# A minibinder for an RlpA-like double-psi beta-barrel

The binder covers a mixed surface of strands, loops and short helical stretches, where a positive arginine and several acidic side chains lie near aromatic rings and a proline- and glycine-rich loop. The target is an RlpA-like protein double-psi beta-barrel domain-containing protein from Agaricomycetes incertae sedis. All structures and binding effects here are computational predictions, with no experimental measurements behind them.

Target sequence: MQFSMIAKFALLSLAASFAHGTPLASGEGQLERRQSYSNARMTWYNADGTGSCGNTVTNSEYIVALDSALYDSGAHCGKSITIEYDGKTAQATIADECPGCPSGGLDLTESLFEHFASLDVGVIYGDWYYN

Starting binder, the first running best: DNLLDRIKELLRQLGEAVPPSLKKYVQRQRDKFAFTRKVGDRRLMKEFLEDLIRVLEFIIKREPDNEEVRRIANEAIAVSRRAIAQ

This is the structural model for those sequences.
Amino acid sequence: MQFSMIAKFALLSLAASFAHGTPLASGEGQLERRQSYSNARMTWYNADGTGSCGNTVTNSEYIVALDSALYDSGAHCGKSITIEYDGKTAQATIADECPGCPSGGLDLTESLFEHFASLDVGVIYGDWYYN
Amino acid sequence: DNLLDRIKELLRQLGEAVPPSLKKYVQRQRDKFAFTRKVGDRRLMKEFLEDLIRVLEFIIKREPDNEEVRRIANEAIAVSRRAIAQ
């Protein structure tokens, strides 16, 4: 049964390179950095304590939680992203998982969401990409 | 409110199988519900209920062989969808 072995060997850097469509395993992170999400759903949450990535987070930090599929067991923990909405931008760090988010959706710390809109707006749709 | 209690009971029944991120997410939802209700925007309440449905669907996916969990989760989804339709 080759399929179970493929999952274990996908932890090797070479296998991960194939999954991203990169030509070489030389760390073509620029391709991932250019991946973008348009009209993504963004909500907010009261972040406190330990996030899913293992670090302590607070509501005053610019932190996002990824939907569970993109979170991918922490594969993107610590990566920096840029969020754009209504002519405003901010950089944030991936530090958490959002089980209630739709595909591509972000849950923003309260302070980060407030950079873009009042909390009582509740939901915004903007663009984001890996840096 | 009864929906969040149902979700918490499901997590209790699942015990050690519950990812910590799911438990923390559900714990935050009581305050989020209170805030959303205070705002009084029906569209935001619909968004909140849809997020809880996604949590219930996530729970079902993780426990495909647990018929009691599936039954409770599907009933909670149905209640949530009826509430959205009002």

The 86-residue binder meets the target through its second helix (interface positions 21 to 39) and third helix (44 to 58). Binder residues are spelled out in full, while three-letter names such as Arg41 belong to the target.

## Candidate 1

The swaps are leucine 22 to isoleucine, arginine 54 to valine and valine 55 to tyrosine. The leucine rests on Pro99, the arginine hydrogen-bonds to the Gly100 backbone and touches Pro102, and the valine grazes Pro99 and Gly100.

The combination is predicted to be neutral and is not kept. Tyrosine packs against Pro99 and Gly100, perhaps offsetting the lost contact at 22 and the lost hydrogen bond at 54.

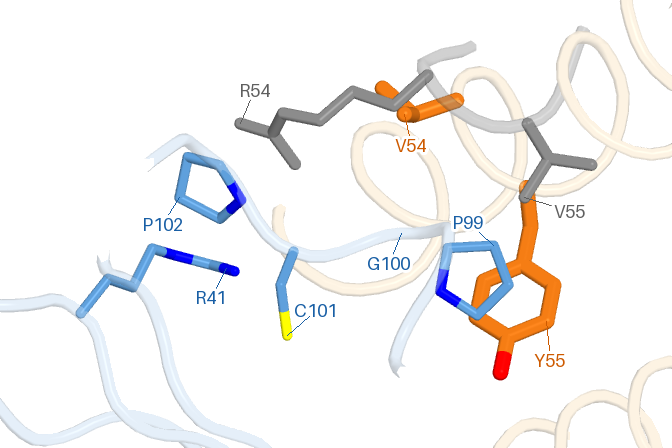
Arginine 54 to valine and valine 55 to tyrosine near Arg41 and Pro99 to Pro102, with old side chains gray, new ones orange and target residues blue. The close-ups each come from a single predicted structure, whose polar contacts are dashed; only those that persist from model to model count as bonds in the text.

## Candidate 2

This candidate changes lysine 24 to histidine, phenylalanine 35 to alanine and aspartate 51 to glutamate. The lysine hydrogen-bonds to the Thr50 backbone, the phenylalanine lies against Trp44, Leu119 and Asp120, and the aspartate pairs with Arg41.

It ranks far better and becomes the running best. Histidine only brushes Ser52, alanine retains Trp44, and glutamate keeps its salt bridge while reaching Gly100. Tyrosine 25 gains hydrogen bonds to Ser52 and Glu97. Removing a bulky ring may let the helix settle, though no swap is tested alone.

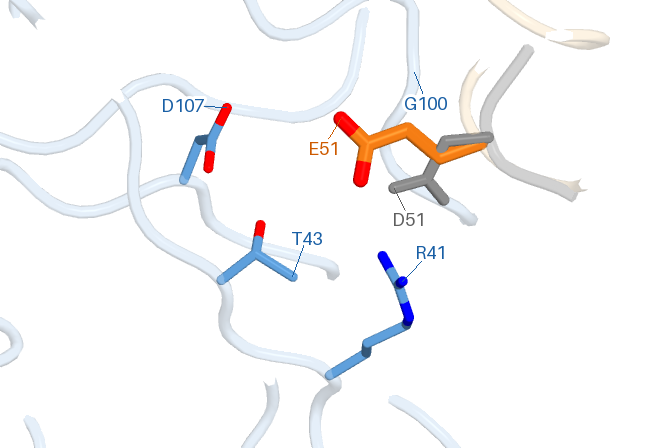
Aspartate 51 to glutamate, with Arg41, Thr43, Gly100 and Asp107.

## Candidate 3

Next come lysine 32 to tryptophan, leucine 44 to serine and valine 55 to histidine. The lysine touches Tyr45 and pairs with Asp107, the leucine covers Gly122, and the valine grazes Pro99 and Gly100.

The set is predicted to be strongly deleterious. Tryptophan spreads over Thr43, Trp44, Gly122 and Val123, histidine meets Pro99, and serine makes no lasting contact. The binder shifts and arginine 28 loses Asp96, suggesting that added bulk disturbs the fit.

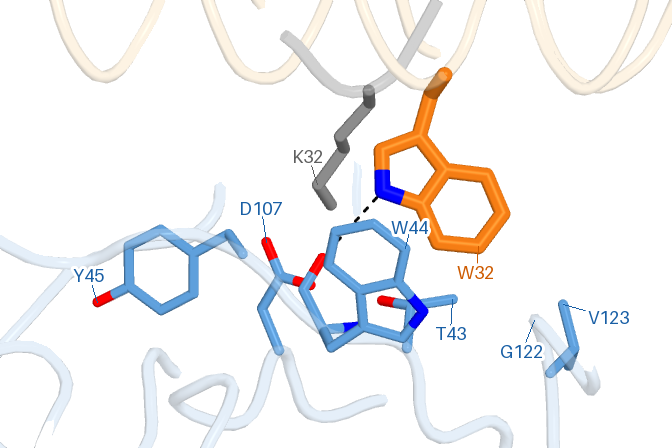
Lysine 32 to tryptophan, with Thr43 to Tyr45, Asp107, Gly122 and Val123.

## Candidate 4

The third helix takes glutamate 47 to aspartate, arginine 54 to glutamine and phenylalanine 58 to histidine. The glutamate engages Arg41 and Tyr125, the arginine Gly100 and Pro102, and the phenylalanine Glu97 and Pro99.

This ranks far worse. The Arg41 salt bridge survives, but the Tyr125, Pro102 and Glu97 contacts at these positions disappear. Shorter side chains may not reach far enough.

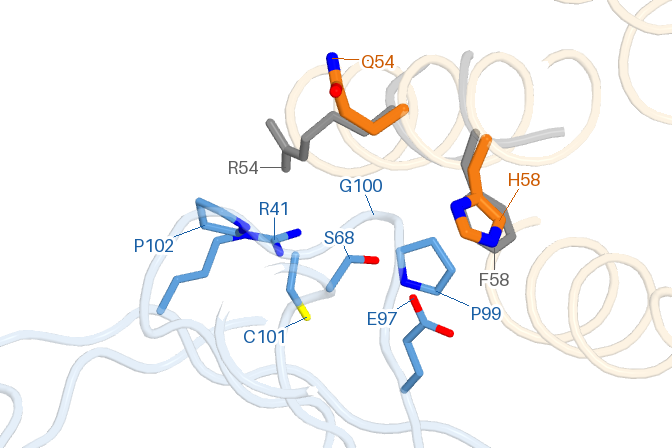
Arginine 54 to glutamine and phenylalanine 58 to histidine, near Ser68, Glu97 and Pro99 to Pro102.

## Candidate 5

The swaps are tyrosine 25 to aspartate, aspartate 31 to arginine and glutamate 47 to lysine. The tyrosine engages Ser52, Glu97 and Pro99, the aspartate hydrogen-bonds to Asn46, and the glutamate holds Arg41 and Tyr125.

The predicted effect is severely damaging, and no reliable bound arrangement emerges. Repulsion is plausible, since an acid would face Glu97 and a lysine would face Arg41.

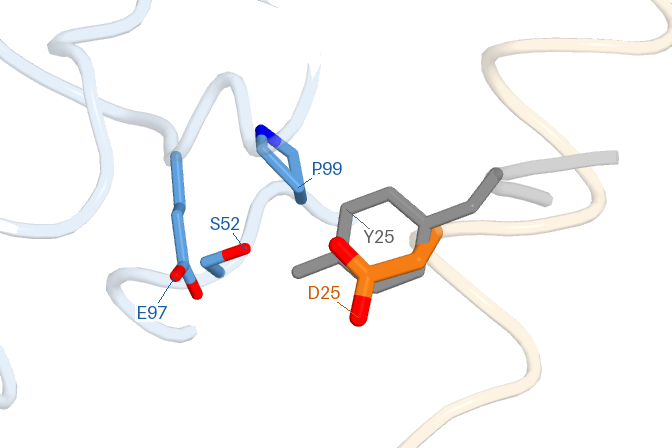
Tyrosine 25 to aspartate, with Ser52, Glu97 and Pro99.

## Candidate 6

This candidate combines tyrosine 25 to phenylalanine, valine 39 to glutamate and glutamate 51 to asparagine. The tyrosine hydrogen-bonds to Ser52 and Glu97, the valine touches Asp120, and the glutamate pairs with Arg41.

It ranks worse. Phenylalanine keeps Pro99 but lacks the hydrogen-bonding hydroxyl, the new glutamate sits near negative Asp120, and asparagine offers Arg41 only a hydrogen bond. Each could contribute.

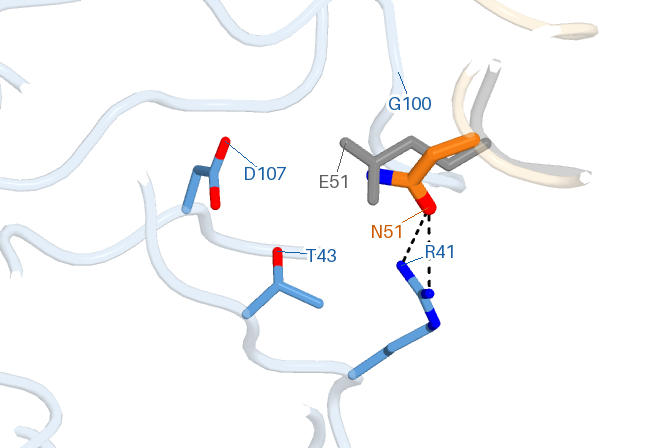
Glutamate 51 to asparagine, with Arg41, Thr43, Gly100 and Asp107.

## Candidate 7

Here the swaps are aspartate 31 to valine, leucine 44 to arginine and phenylalanine 58 to leucine. The old residues contact Asn46, Gly122, and Glu97 with Pro99, respectively.

Together they are predicted to be highly deleterious. The binder cannot be placed with confidence, so contacts offer no explanation, although valine's side chain could not keep the Asn46 hydrogen bond.

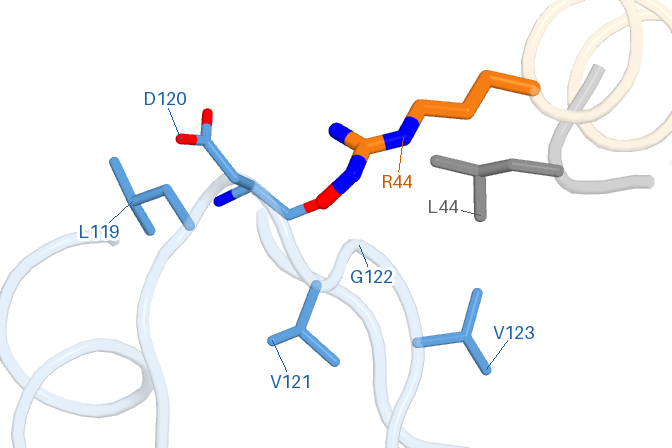
Leucine 44 to arginine, beside Leu119 to Val123.

## Candidate 8

The set is arginine 28 to lysine, aspartate 31 to threonine and phenylalanine 58 to methionine. The arginine lies on Tyr45 and pairs with Asp96, the aspartate hydrogen-bonds to Asn46, and the phenylalanine covers Glu97 and Pro99.

The candidate ranks much worse. Lysine keeps both partners, but threonine hardly reaches Asn46 and methionine retains only Pro99. Preserving the charge at 28 is apparently not enough.

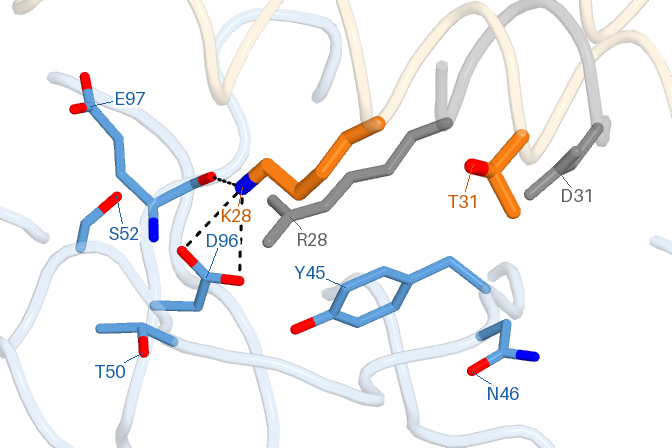
Arginine 28 to lysine and aspartate 31 to threonine, near Tyr45, Asn46, Asp96 and Glu97.

## Candidate 9

The swaps are arginine 28 to histidine, leucine 44 to methionine and glutamate 47 to arginine. The old arginine pairs with Asp96, the leucine covers Gly122, and the glutamate pairs with Arg41.

They are predicted to be very damaging. Histidine stays on Tyr45, methionine skims Asp120 and Gly122, and the new arginine rests on Val123. Losing both salt bridges is a likely cost.

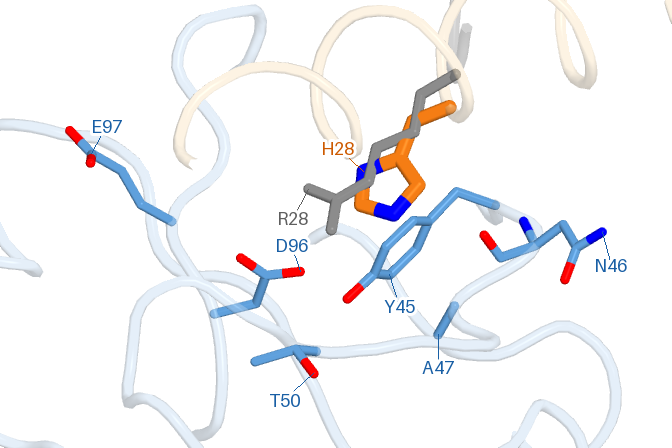
Arginine 28 to histidine, near Tyr45, Asp96 and Glu97.

## Candidate 10

This candidate carries glutamate 47 to lysine, glutamate 51 to glutamine and phenylalanine 58 to tyrosine. Both glutamates pair with Arg41, and the ring covers Glu97 and Pro99.

It ranks far worse. Tyrosine preserves the ring's contacts, while positions 47 and 51 only hydrogen-bond to Arg41. The loss of their negative charges is the likelier cause.

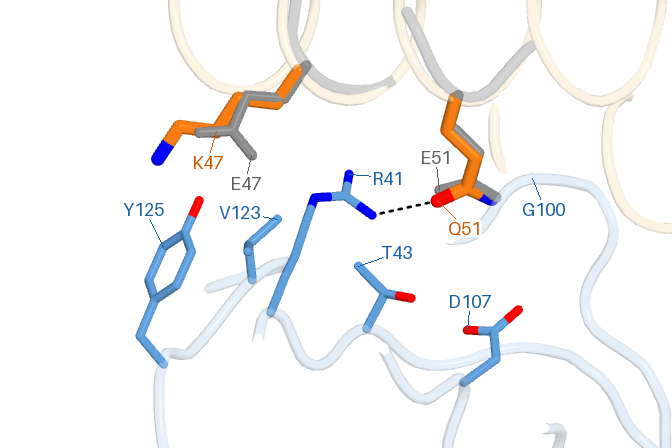
Glutamate 51 to glutamine and glutamate 47 to lysine, near Arg41, Val123 and Tyr125.

## Candidate 11

Next are arginine 28 to glutamine, lysine 32 to arginine and glutamate 47 to arginine. The old residues form salt bridges with Asp96, Asp107 and Arg41, respectively.

The prediction is strongly deleterious, with no trustworthy placement of the binder. Neutralizing position 28 while reversing the charge at 47 probably spoils the electrostatic match.

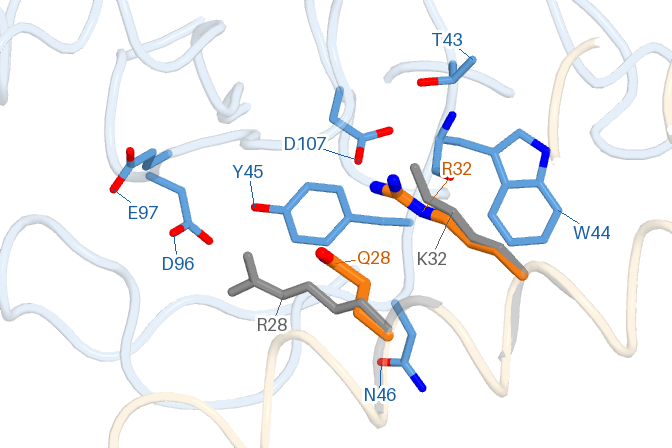
Arginine 28 to glutamine and lysine 32 to arginine, laid onto the earlier design's pose near Tyr45, Asp96 and Asp107.

## Candidate 12

The swaps are histidine 24 to arginine, valine 39 to leucine and glutamate 51 to aspartate. The histidine brushes Ser52, the valine touches Asp120, and the glutamate pairs with Arg41 but lies near negative Asp107.

The set is predicted to be beneficial and becomes the running best. Arginine hydrogen-bonds to Ser52, leucine keeps Asp120, and aspartate holds Arg41 without crowding Asp107. Lysine 32 moves to Trp44, and leucine 44 gains Val121. The new hydrogen bond and reduced repulsion may both help.

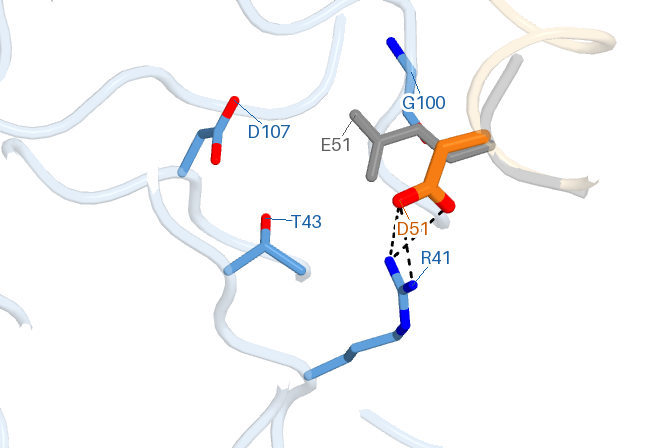
Glutamate 51 to aspartate, with Arg41, Thr43, Gly100 and Asp107.

## Candidate 13

This candidate has leucine 44 to valine, glutamate 47 to glutamine and arginine 54 to tyrosine. The leucine covers Val121 and Gly122, the glutamate engages Arg41 and Val123, and the arginine Gly100 and Pro102.

It ranks far worse. Valine touches Asp120 instead, glutamine keeps only Val123, and tyrosine only Pro102. Since an earlier candidate tolerates losing arginine 54, the missing salt bridge and leucine packing may matter more.

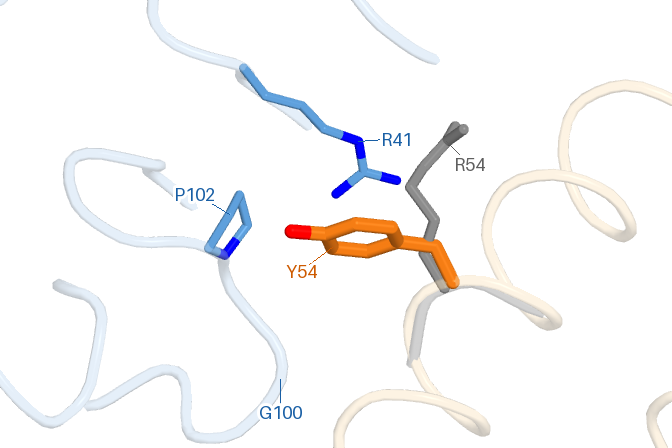
Arginine 54 to tyrosine near Arg41, Gly100 and Pro102, with the old binder laid onto the new pose.

## Candidate 14

The set is lysine 32 to leucine, glutamate 47 to tyrosine and phenylalanine 58 to arginine. The lysine hydrogen-bonds to the Trp44 backbone, the glutamate pairs with Arg41, and the phenylalanine covers Glu97 and Pro99.

These swaps are predicted to be severely damaging, leaving the binder's position uncertain. Removing a hydrogen bond, a salt bridge and ring packing together probably leaves too little to anchor it.

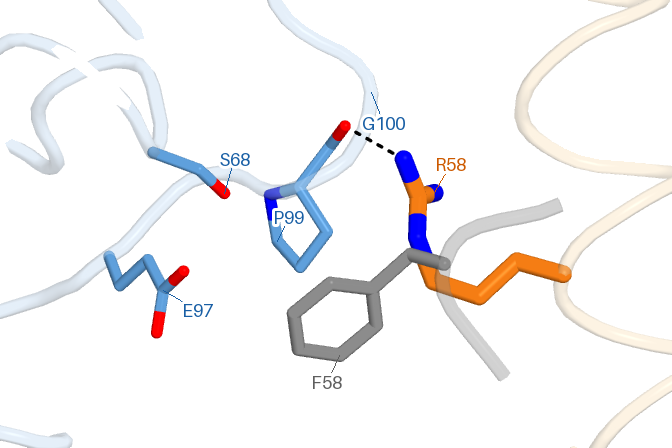
Phenylalanine 58 to arginine, with Ser68, Glu97, Pro99 and Gly100.

## Candidate 15

Here the swaps are arginine 28 to lysine, leucine 44 to histidine and glutamate 47 to leucine. The arginine pairs with Asp96, the leucine covers Val121 and Gly122, and the glutamate pairs with Arg41.

The result ranks much worse. Lysine keeps only Tyr45, and positions 44 and 47 merely skim the target. Arginine 24 picks up Asp96, apparently without compensating.

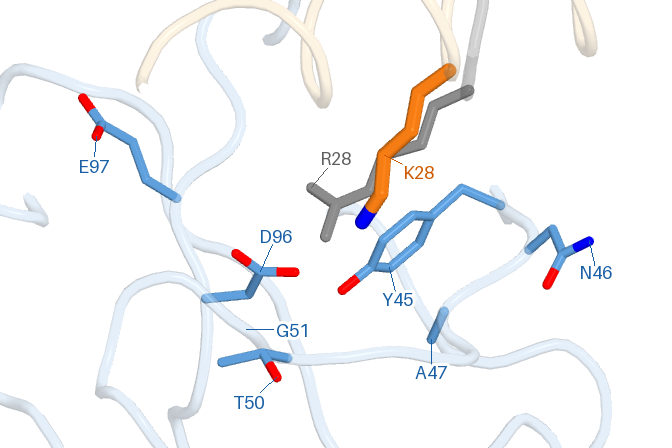
Arginine 28 to lysine, near Tyr45, Asp96 and Glu97.

## Candidate 16

The swaps are arginine 24 to leucine, arginine 28 to leucine and glutamate 47 to isoleucine. The old residues make polar contacts with Ser52, Asp96 and Arg41, respectively.

They are predicted to be strongly deleterious. The replacements graze Thr50 and rest on Tyr45 and Val123, but nonpolar packing seems a poor substitute for the hydrogen bond and salt bridges.

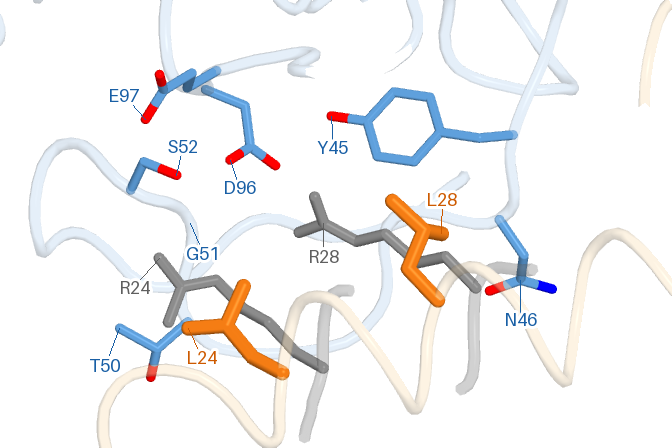
Arginine 28 to leucine and arginine 24 to leucine, near Tyr45, Thr50, Ser52 and Asp96.

## The best design

Candidate 12 is best overall, ranking far better than the start with a confidently predicted interface. Its net swaps are lysine 24 to arginine, phenylalanine 35 to alanine and valine 39 to leucine.

Final sequence: DNLLDRIKELLRQLGEAVPPSLKRYVQRQRDKFAATRKLGDRRLMKEFLEDLIRVLEFIIKREPDNEEVRRIANEAIAVSRRAIAQ

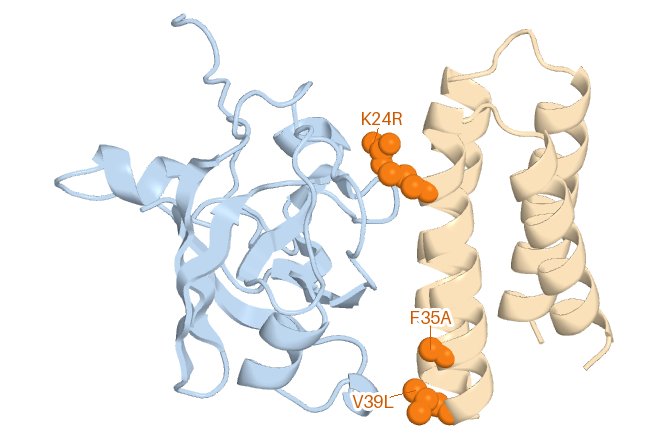
The final complex, with the target pale blue, the binder pale orange and side chains that differ from the start as orange spheres.

## What this target wants

The predictions favor matched charges: glutamate 47 and aspartate 51 against the target's Arg41, and arginine 28 against Asp96 and Tyr45. They also favor hydrogen-bond donors, with arginine 24 reaching Ser52, tyrosine 25 reaching Ser52 and Glu97, and lysine 32 reaching the Trp44 backbone.

Around these, phenylalanine 58 and valine 55 cover Pro99, leucine 44 covers Val121 and Gly122, and leucine 39 meets Asp120. A small residue suits position 35, while arginine 54, on Gly100 and Pro102, appears replaceable in at least one combination.

The predictions disfavor neutral or positive residues facing Arg41, acids at 25 or 39, and replacing arginine 28, aspartate 31, leucine 44 or phenylalanine 58. Even aspartate at 47 appears only in a candidate that ranks far worse. Because swaps always come in groups, each single-position preference remains an inference.